# A helical minibinder on the strands and loops of a DUF177 protein

The starting design was a 68-residue minibinder that laid its second and third helices against a DUF177 domain-containing protein from unclassified Candidatus Omnitrophota. All structures here were computed, so every effect on binding is a prediction and not a measurement.

Target sequence: MKIYVDKIPEGGLELSEKIQPEAFLINMEGISFIKPINVKADVSKIGAEIFVDVVLETHVEYTCGRCLSKFEDIFRKKFNMAQEVRPAEVVELDDEIRQEIILDCPVKIICKAECKGLCPNCGQNLNTGECGCEHNGPIENRPLH

Starting binder: SDRENREALEEVERLHQELLAAIAAGESRTELFLRFFEFNKPYRKVEKDSRYYPAAQARSRELSRLLQ

Here is the predicted structure of the unmutated complex.
């Protein structure tokens, strides 16, 4: 999303854009942006400074780090920024948007607090069923001499 | 309509006074700019050929000078 400083009218400028996630070059494990990112920006210019209020909204598909099930959630972020600008400058928001998305992404993705994960032997999702494999591992509860 | 322009000017004047009070109270530059965004909403509703536009523009220009 580009802001053309010489096009900011008295009374400010409202911008709205649907941006394909590929434009932000985001590659994070377990996180897939499956819909365009809705970006709304309110821009005001006073003197040689602009102030921008940004709202991001999209749908994200997460992959659970324990059971690998996929689940969808709404990603929504608000932030503001101020920047000194030259006349006729073009301000590109993509890097700021990218950084805000990365900062807000979870480090640990788990579908629910009590997620049982996968069977280490056969890969069965233990939240949805059971398998004949030994889930406790061969060492646990092993008799000592 | 003249009524819609008058109502927009009334809101412009209310938000103008609130922003002046916020400046005097020493609110942060971020808070003042967020108030300026709210001020700009009714300001944009006042039609440029309306008899209410000169007053709205004077309020906008005063706030712009104060916020520099």
């Amino acid at each position: 999303m580009k802001i053309y400083v010489d096009k900011i009218p008295e009374g400010g400028l409202e911008l709205s854009e649907k941006i394909q996630p590929e434009a932000f070059l985001i590659n994070m494990e377990g996180i897939s942006f499956i819909k365009p990112i809705n970006v709304k920006a309110d821009v005001s210019k006073i003197g040689a400074e602009i102030f921008v209020d940004v709202v991001l909204e999209t749908h994200v598909e997460y992959t659970c780090g324990r059971c690998l099930s996929k689940f969808e959630d709404i990603f929504r972020k608000k932030f503001n920024m101020a920047q000194e600008v030259r006349p006729a400058e073009v301000v590109e928001l993509d890097d700021e948007i990218r950084q805000e998305i990365i900062l807000d992404c979870p480090v640990k993705i788990i579908c629910k607090a009590e997620c049982k994960g996968l069977c280490p032997n056969c890969g069965q999702n233990l939240n949805t069923g059971e398998c004949g494999c030994e889930h406790n591992g061969p060492i646990e509860n092993r008799p000592l001499h | 309509s003249d009524r819609e322009n008058r109502e927009a000017l009334e809101e412009v004047e209310r938000l103008h006074q609130e922003l002046l009070a916020a400046i005097a109270a020493g609110e942060s530059r971020t808070e003042l700019f967020l108030r300026f965004f709210e001020f700009n909403k009714p300001y944009r509703k006042v039609e440029k050929d309306s008899r209410y536009y000169p007053a709205a523009q004077a309020r906008s220009r005063e706030l712009s000078r104060l916020l520099q």

On binder helix 2, Thr30, Phe33, Phe36 and Phe37 covered the target's strands around Ile46 and Phe51, while Arg29 formed a salt bridge with target Glu49. Further along, binder Asn40, Tyr43 and Arg44 met the target loop carrying Glu10 and Gly11. From helix 3, Gln57 and Arg61 also reached target Glu10, and the binder's closing residues, Leu67 and Gln68, rested on target Ile46.

Each candidate was made from, and compared with, the best design so far, called the template.

## Helix 2 across the target's strands

The first candidate combined R29Y and F33M, and it underperformed the starting design in silico by a wide margin. No reliable bound arrangement emerged. Tyrosine lacks the charge that had paired with target Glu49, and methionine replaced a rigid ring over target Ile46 and Phe51 with a flexible chain. Either change could have been responsible.

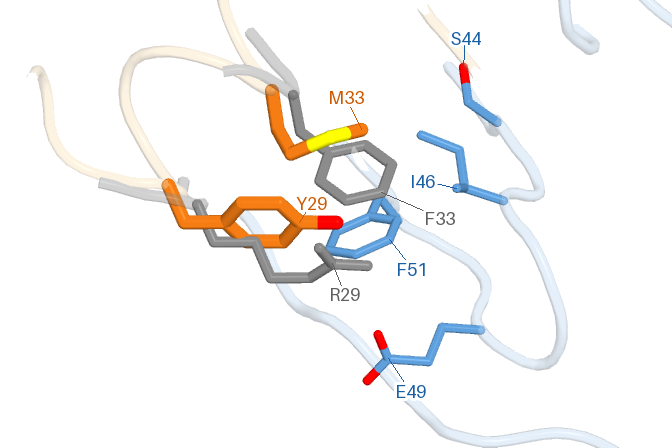
F33M and R29Y near target Ile46, Glu49 and Phe51, with old side chains in gray, new ones in orange and target residues in blue. Here and below, any dashes link polar atoms that lie close in one sampled model; the text counts only contacts that most of the models share.

With F33I and N40L, predicted affinity fell steeply, and the binder's placement became uncertain. Binder Asn40 had made hydrogen bonds to target Ser44 and the backbone of target Gly11, which a leucine side chain cannot do. The ring at position 33 disappeared too, so the effects could not be separated.

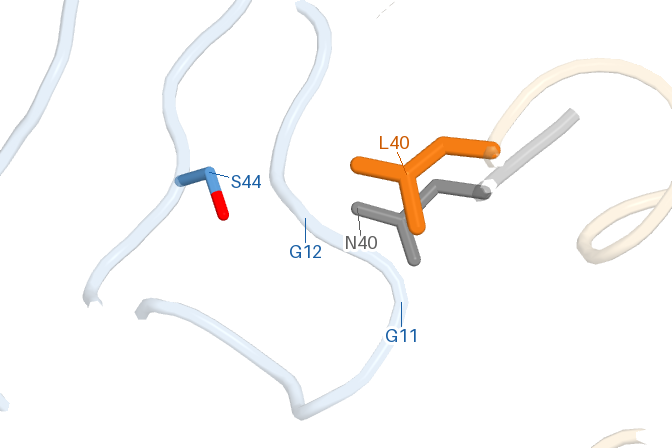
N40L beside target Gly11, Gly12 and Ser44.

F37I outperformed the template in silico and was carried forward. Binder Phe37 had spread over target Asp42, Val43, Ser44, Phe51, Val52 and Asp53, whereas isoleucine touched only Asp42 and Phe51. Nearby, binder Leu34 gained contact with target Asn80, binder Glu38 approached the like-charged target Asp53, and binder Arg44 left target Glu14. The smaller side chain may have let the helix settle more comfortably, despite touching less of the target itself.

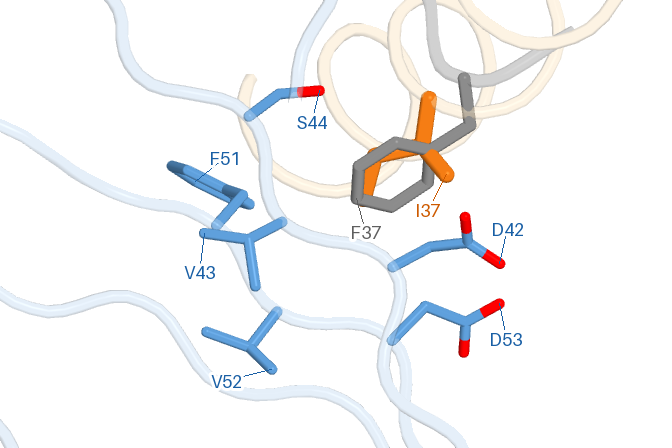
F37I against the target strands bearing Asp42 to Ser44 and Phe51 to Asp53.

## Around the target's Glu10 and Gly11 loop

A candidate carrying N40M and Y43Q underperformed the new template severely in silico and could not be positioned with confidence. Binder Asn40 had touched target Gly11 and bonded to target Ser44, while the Tyr43 ring had lain against target Glu10 and Gly11. The pair removed both a short polar group and a flat surface from this loop.

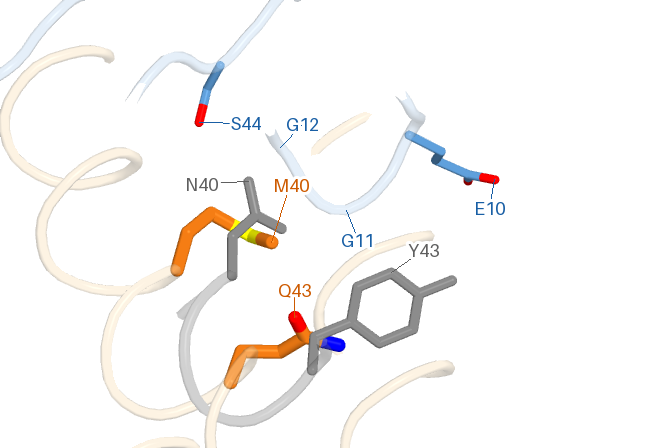
N40M and Y43Q near target Glu10, Gly11 and Ser44.

N40S together with R44A made predicted affinity fall sharply, leaving no dependable model of the complex. Binder Arg44 had donated a hydrogen bond to the target's Gly11 backbone and, in this template, formed a salt bridge with target Asp42. Alanine can do neither, and serine at 40, although polar, may have been too short to stand in for asparagine.

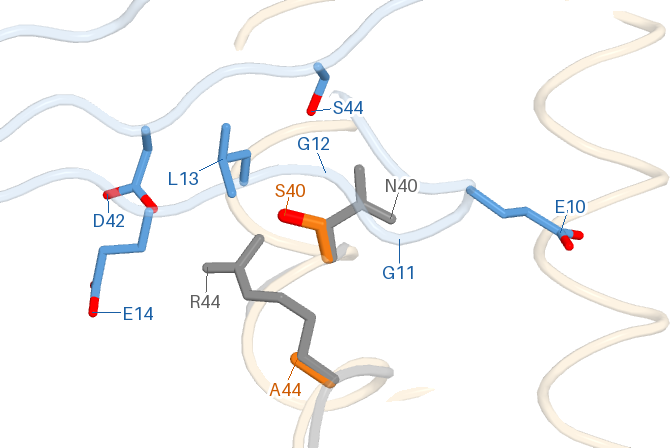
R44A and N40S, laid onto the template's pose, near target Gly11, Glu14, Asp42 and Ser44.

Next came R29E with N40D, and predicted affinity fell far below the template's. The bound position was unresolved. Both mutations brought negative charge toward an acidic surface, with Glu29 replacing the salt-bridge partner of target Glu49. Aspartate resembles asparagine in shape, but its side chain cannot donate a hydrogen bond.

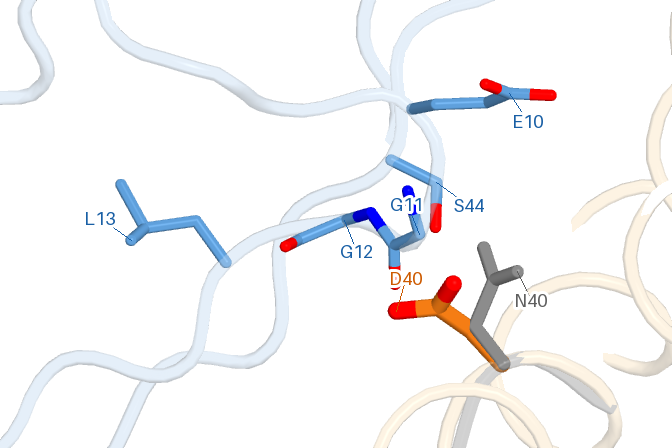
N40D, superimposed on the template's pose, beside target Glu10, Gly11 and Ser44.

On helix 3, R61I and L67G greatly underperformed in silico, with no convincing placement. Binder Arg61 had paired with target Glu10, and binder Leu67 had covered target Ile46. The candidate gave up both the charge and the hydrophobic cover, and glycine may also have loosened the end of the helix.

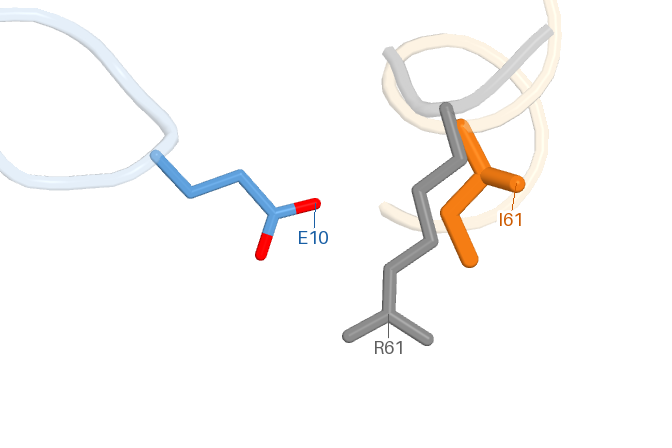
R61I, overlaid on the template's pose, opposite target Glu10.

## Along helix 2, from the strands to the loop

Predicted affinity fell with L34F. Binder Leu34 had rested against target Asn80, but phenylalanine only grazed that residue and target Asp53, and binder Ile37 lost its contact with target Asp42. The rigid ring apparently fitted this polar margin less well and disturbed the packing one turn away.

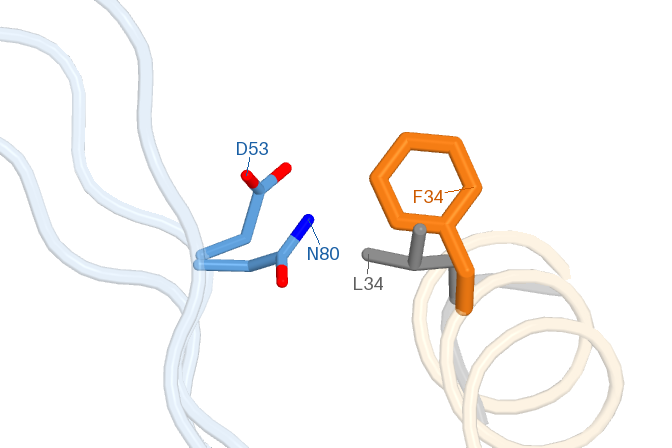
L34F near target Asp53 and Asn80.

N40A, made alone, caused a large fall in predicted affinity, and the binder had no well-defined position. Alanine removed the amide that had fitted against target Gly11 and bonded to target Ser44. This isolated binder Asn40 as important and suggested that its loss had contributed to the earlier paired results, though whether shape or hydrogen bonding mattered more remained open.

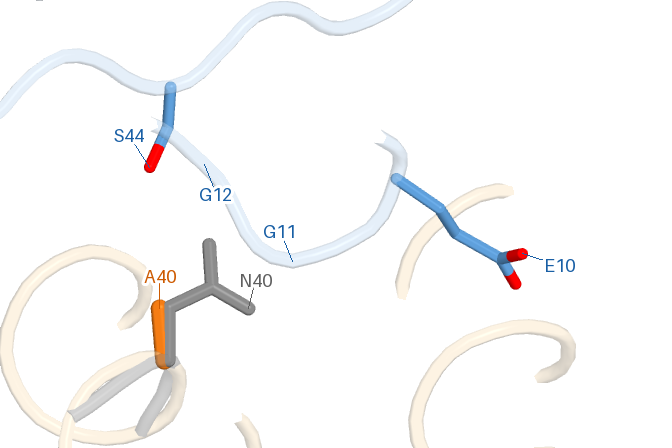
N40A, placed on the template's pose, near target Gly11, Gly12 and Ser44.

The pair R29K and L34V underperformed the template in silico. Binder Lys29 kept the salt bridge with target Glu49 and added contact with target Phe51, while the shorter Val34 scarcely reached target Asn80. Poorer packing at 34 was a plausible cause, but a cost from lysine could not be excluded.

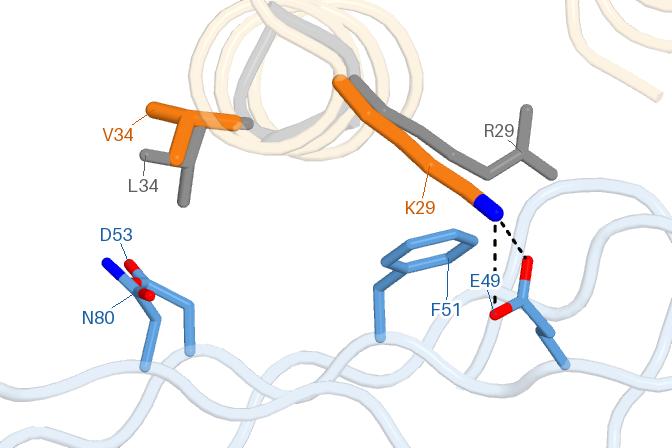
R29K and L34V with target Glu49, Phe51, Asp53 and Asn80.

## The patch around target Ile46 and the neighboring loops

When L67F was introduced, predicted affinity fell a long way. Phenylalanine still lay against target Ile46, as leucine had. Binder Gln68 lost its own contact with that residue, and binder Phe33 gained one with target Glu49. The ring may have crowded the end of helix 3, but these modest shifts did not explain so large an effect.

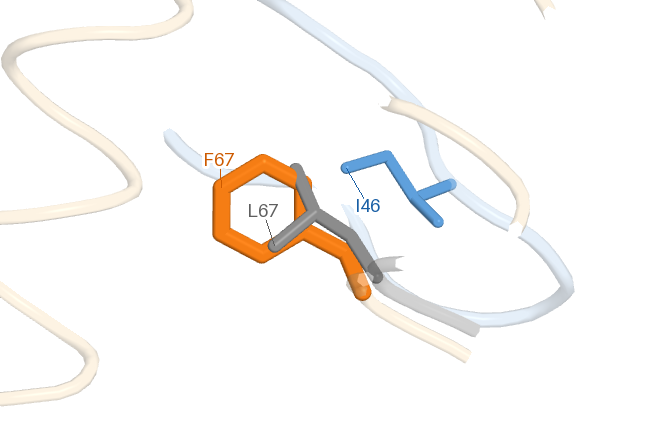
L67F beside target Ile46.

F33N combined with R44Y underperformed heavily in silico and yielded no trustworthy complex. Asparagine put a polar group where binder Phe33 had covered the hydrophobic target residues Ile46 and Phe51. At the other end of the interface, tyrosine could not reproduce the salt bridge from binder Arg44 to target Asp42.

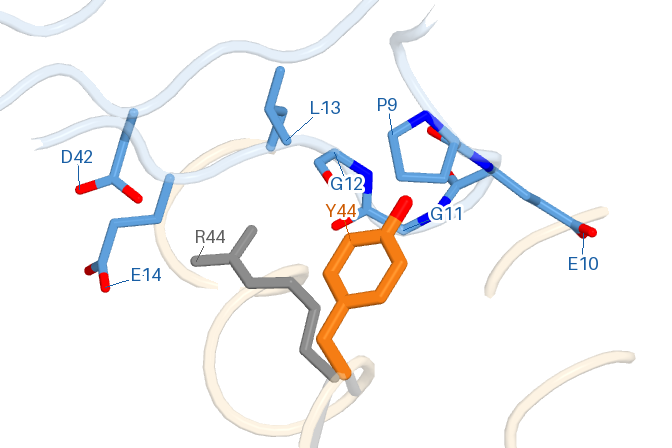
R44Y, laid onto the template's pose, near target Gly11, Glu14 and Asp42.

At the binder's C terminus, Q68W sent predicted affinity steeply down. Binder Gln68 had leaned on target Ile46, and with tryptophan there the binding arrangement became uncertain. The bulky indole may have been hard to accommodate, although no reliable contacts were available to confirm this.

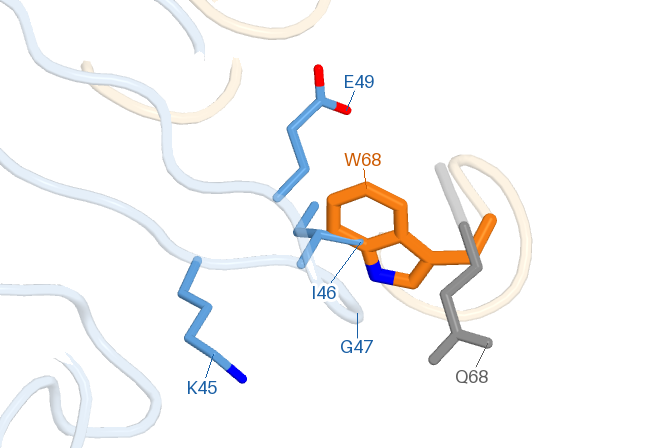
Q68W, superimposed on the template's pose, near target Lys45, Ile46, Gly47 and Glu49.

## The two ends of the helix 2 contact surface

With Y43F, predicted affinity rose, and the mutation joined F37I in the template. The ring stayed against target Glu10 and Gly11, so the hydroxyl appeared dispensable. Elsewhere, binder Phe33 reached target Glu49 and binder Gln68 reached target Gly47, while binder Leu34 left target Asn80. Binder Glu38 also moved away from target Asp53, suggesting a small adjustment that eased repulsion.

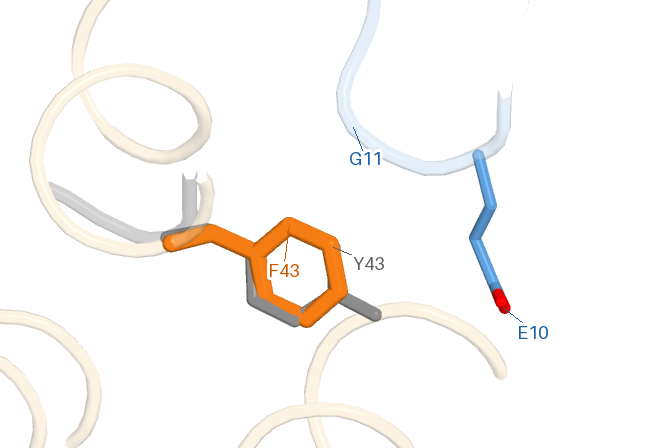
Y43F against target Glu10 and Gly11.

R29D alone underperformed this template dramatically in silico, and the binder could not be placed reliably. Binder Arg29 had formed a salt bridge with target Glu49, and aspartate offered a short, negative side chain in its place. Lost attraction and added repulsion were the likely reasons. Among the replacements at 29, only lysine had appeared in a well-defined complex, consistent with a preference for positive charge.

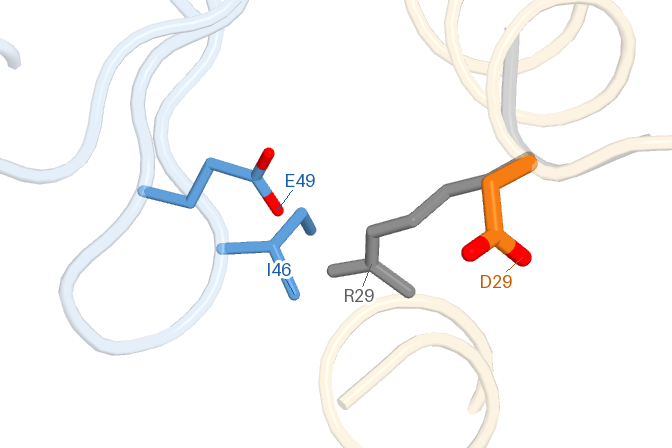
R29D, overlaid on the template's pose, near target Ile46 and Glu49.

## Both helices around target Phe51 and Ile46

F33L and S64E together outperformed the template in silico, and both were kept. Binder Phe33 had touched target Ile46, Glu49 and Phe51, whereas leucine met only Phe51. Binder Ser64 had just brushed target Ile46, and its replacement lay near the like-charged target Glu10. Binder Asn40 also lost its hydrogen bond to target Ser44, and binder Gln68 left target Gly47. These contacts did not explain the gain, and neither mutation could be credited alone.

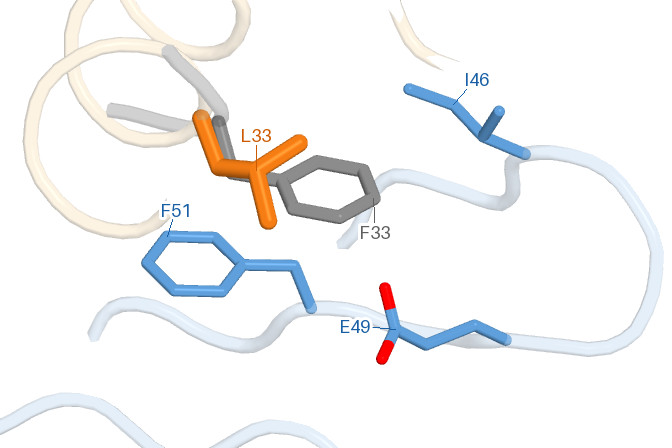
F33L near target Ile46, Glu49 and Phe51.

For F36V with L67W, the fall in predicted affinity was large. Binder Phe36 had covered target Ser44 and Ile46, but valine reached only Ile46. Binder Trp67 kept leucine's contact with target Ile46 and added a hydrogen bond to target Glu49, and binder Asn40 regained its bond to target Ser44. However, binder Thr30, Leu34 and Gln57 lost their packing against target Phe51, Asp53 and Glu10, respectively. Redistributing bulk may have unsettled both helices.

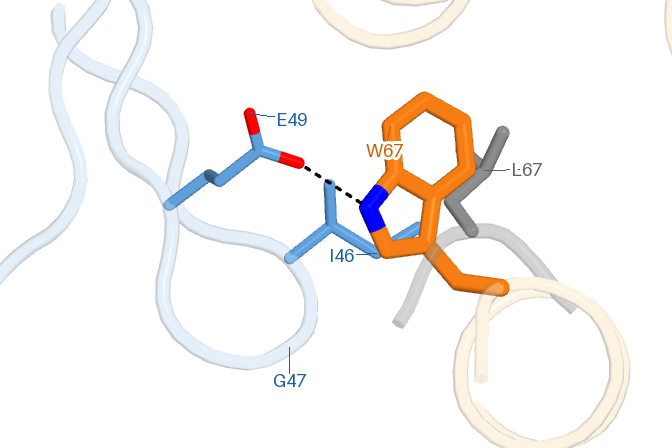
L67W near target Ile46, Gly47 and Glu49, with the template laid onto the candidate's pose.

L34Y and the reversion F43Y underperformed by a wide margin in silico. Binder Tyr34 retained leucine's contacts with target Phe51 and Asp53 and added a hydrogen bond to target Asn80, while Tyr43 stayed on the target loop. Binder Asn40 again bonded to target Ser44, but binder Thr30 and Gln57 lost packing against target Phe51 and Glu10. The result agreed with the earlier single mutations, which had disfavored a ring at 34 and tyrosine at 43.

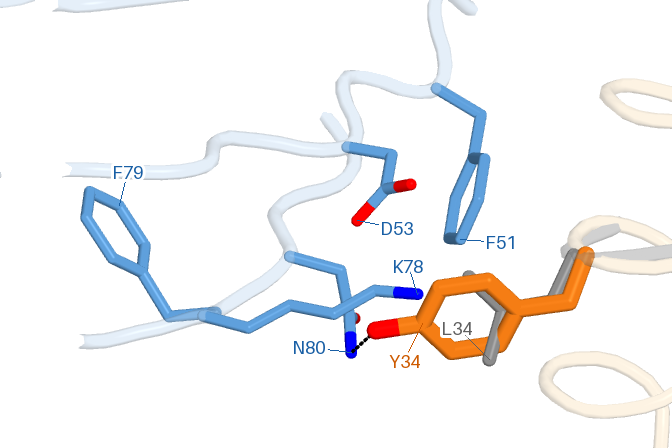
L34Y with target Phe51, Asp53 and Asn80.

L67F was tried on the current template, and predicted affinity fell, though less severely than on the earlier one. Both side chains contacted target Ile46, so the contacts offered no explanation. Seeing the same direction in two backgrounds suggested that this site preferred leucine's shape to an aromatic ring.

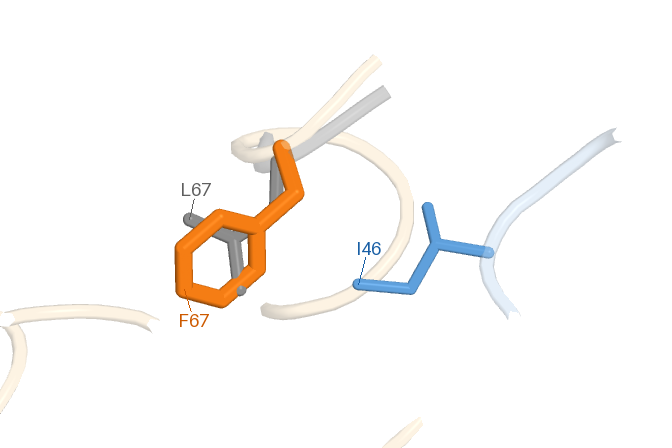
L67F next to target Ile46.

## What this target wants from a binder

The best design carried F33L, F37I, Y43F and S64E. It far outperformed the starting design in silico, and its interface was modeled with confidence.

Final binder: SDRENREALEEVERLHQELLAAIAAGESRTELLLRFIEFNKPFRKVEKDSRYYPAAQARSRELERLLQ

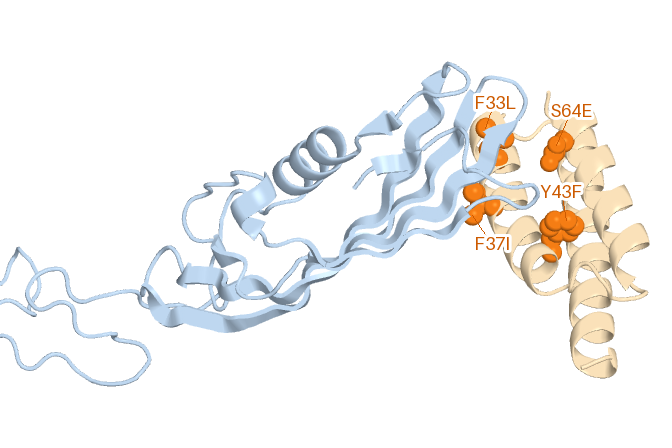
The whole final complex, with the target in pale blue, the binder in pale orange and the side chains that differ from the start as orange spheres.

Over the target's strands, the predictions favored medium-sized aliphatic side chains. Binder Ile37 sat on target Asp42, Val43 and Phe51, and binder Leu34 on target Phe51 and Asp53, and each was preferred to phenylalanine. Binder Thr30 and Leu33 completed the cover of target Phe51, although Leu33 was favored only as a pair with Glu64. Target Ile46 was met by binder Phe36, which was never changed alone, and by Leu67.

At the target's Glu10 and Gly11 loop, the predictions favored asparagine at binder position 40 and phenylalanine over tyrosine at 43. Asn40 still touched target Gly11 in the final model but no longer bonded to target Ser44, so its value may have lain partly in its fit. Around the interface, binder Arg29, Arg44 and Arg61 paired with target Glu49, Asp42 and Glu10, respectively. The evidence for positive charge was most direct at 29, since the other two were changed only alongside further mutations.

The predictions argued against an acidic residue at binder position 29, replacing Asn40, and adding aromatic bulk at 34, 67 or 68. Extra hydrogen bonds did not reliably raise predicted affinity. Overall, they favored a compact hydrophobic face on the strands, a close fit at the glycine loop, and positive side chains opposite the target's acidic rim.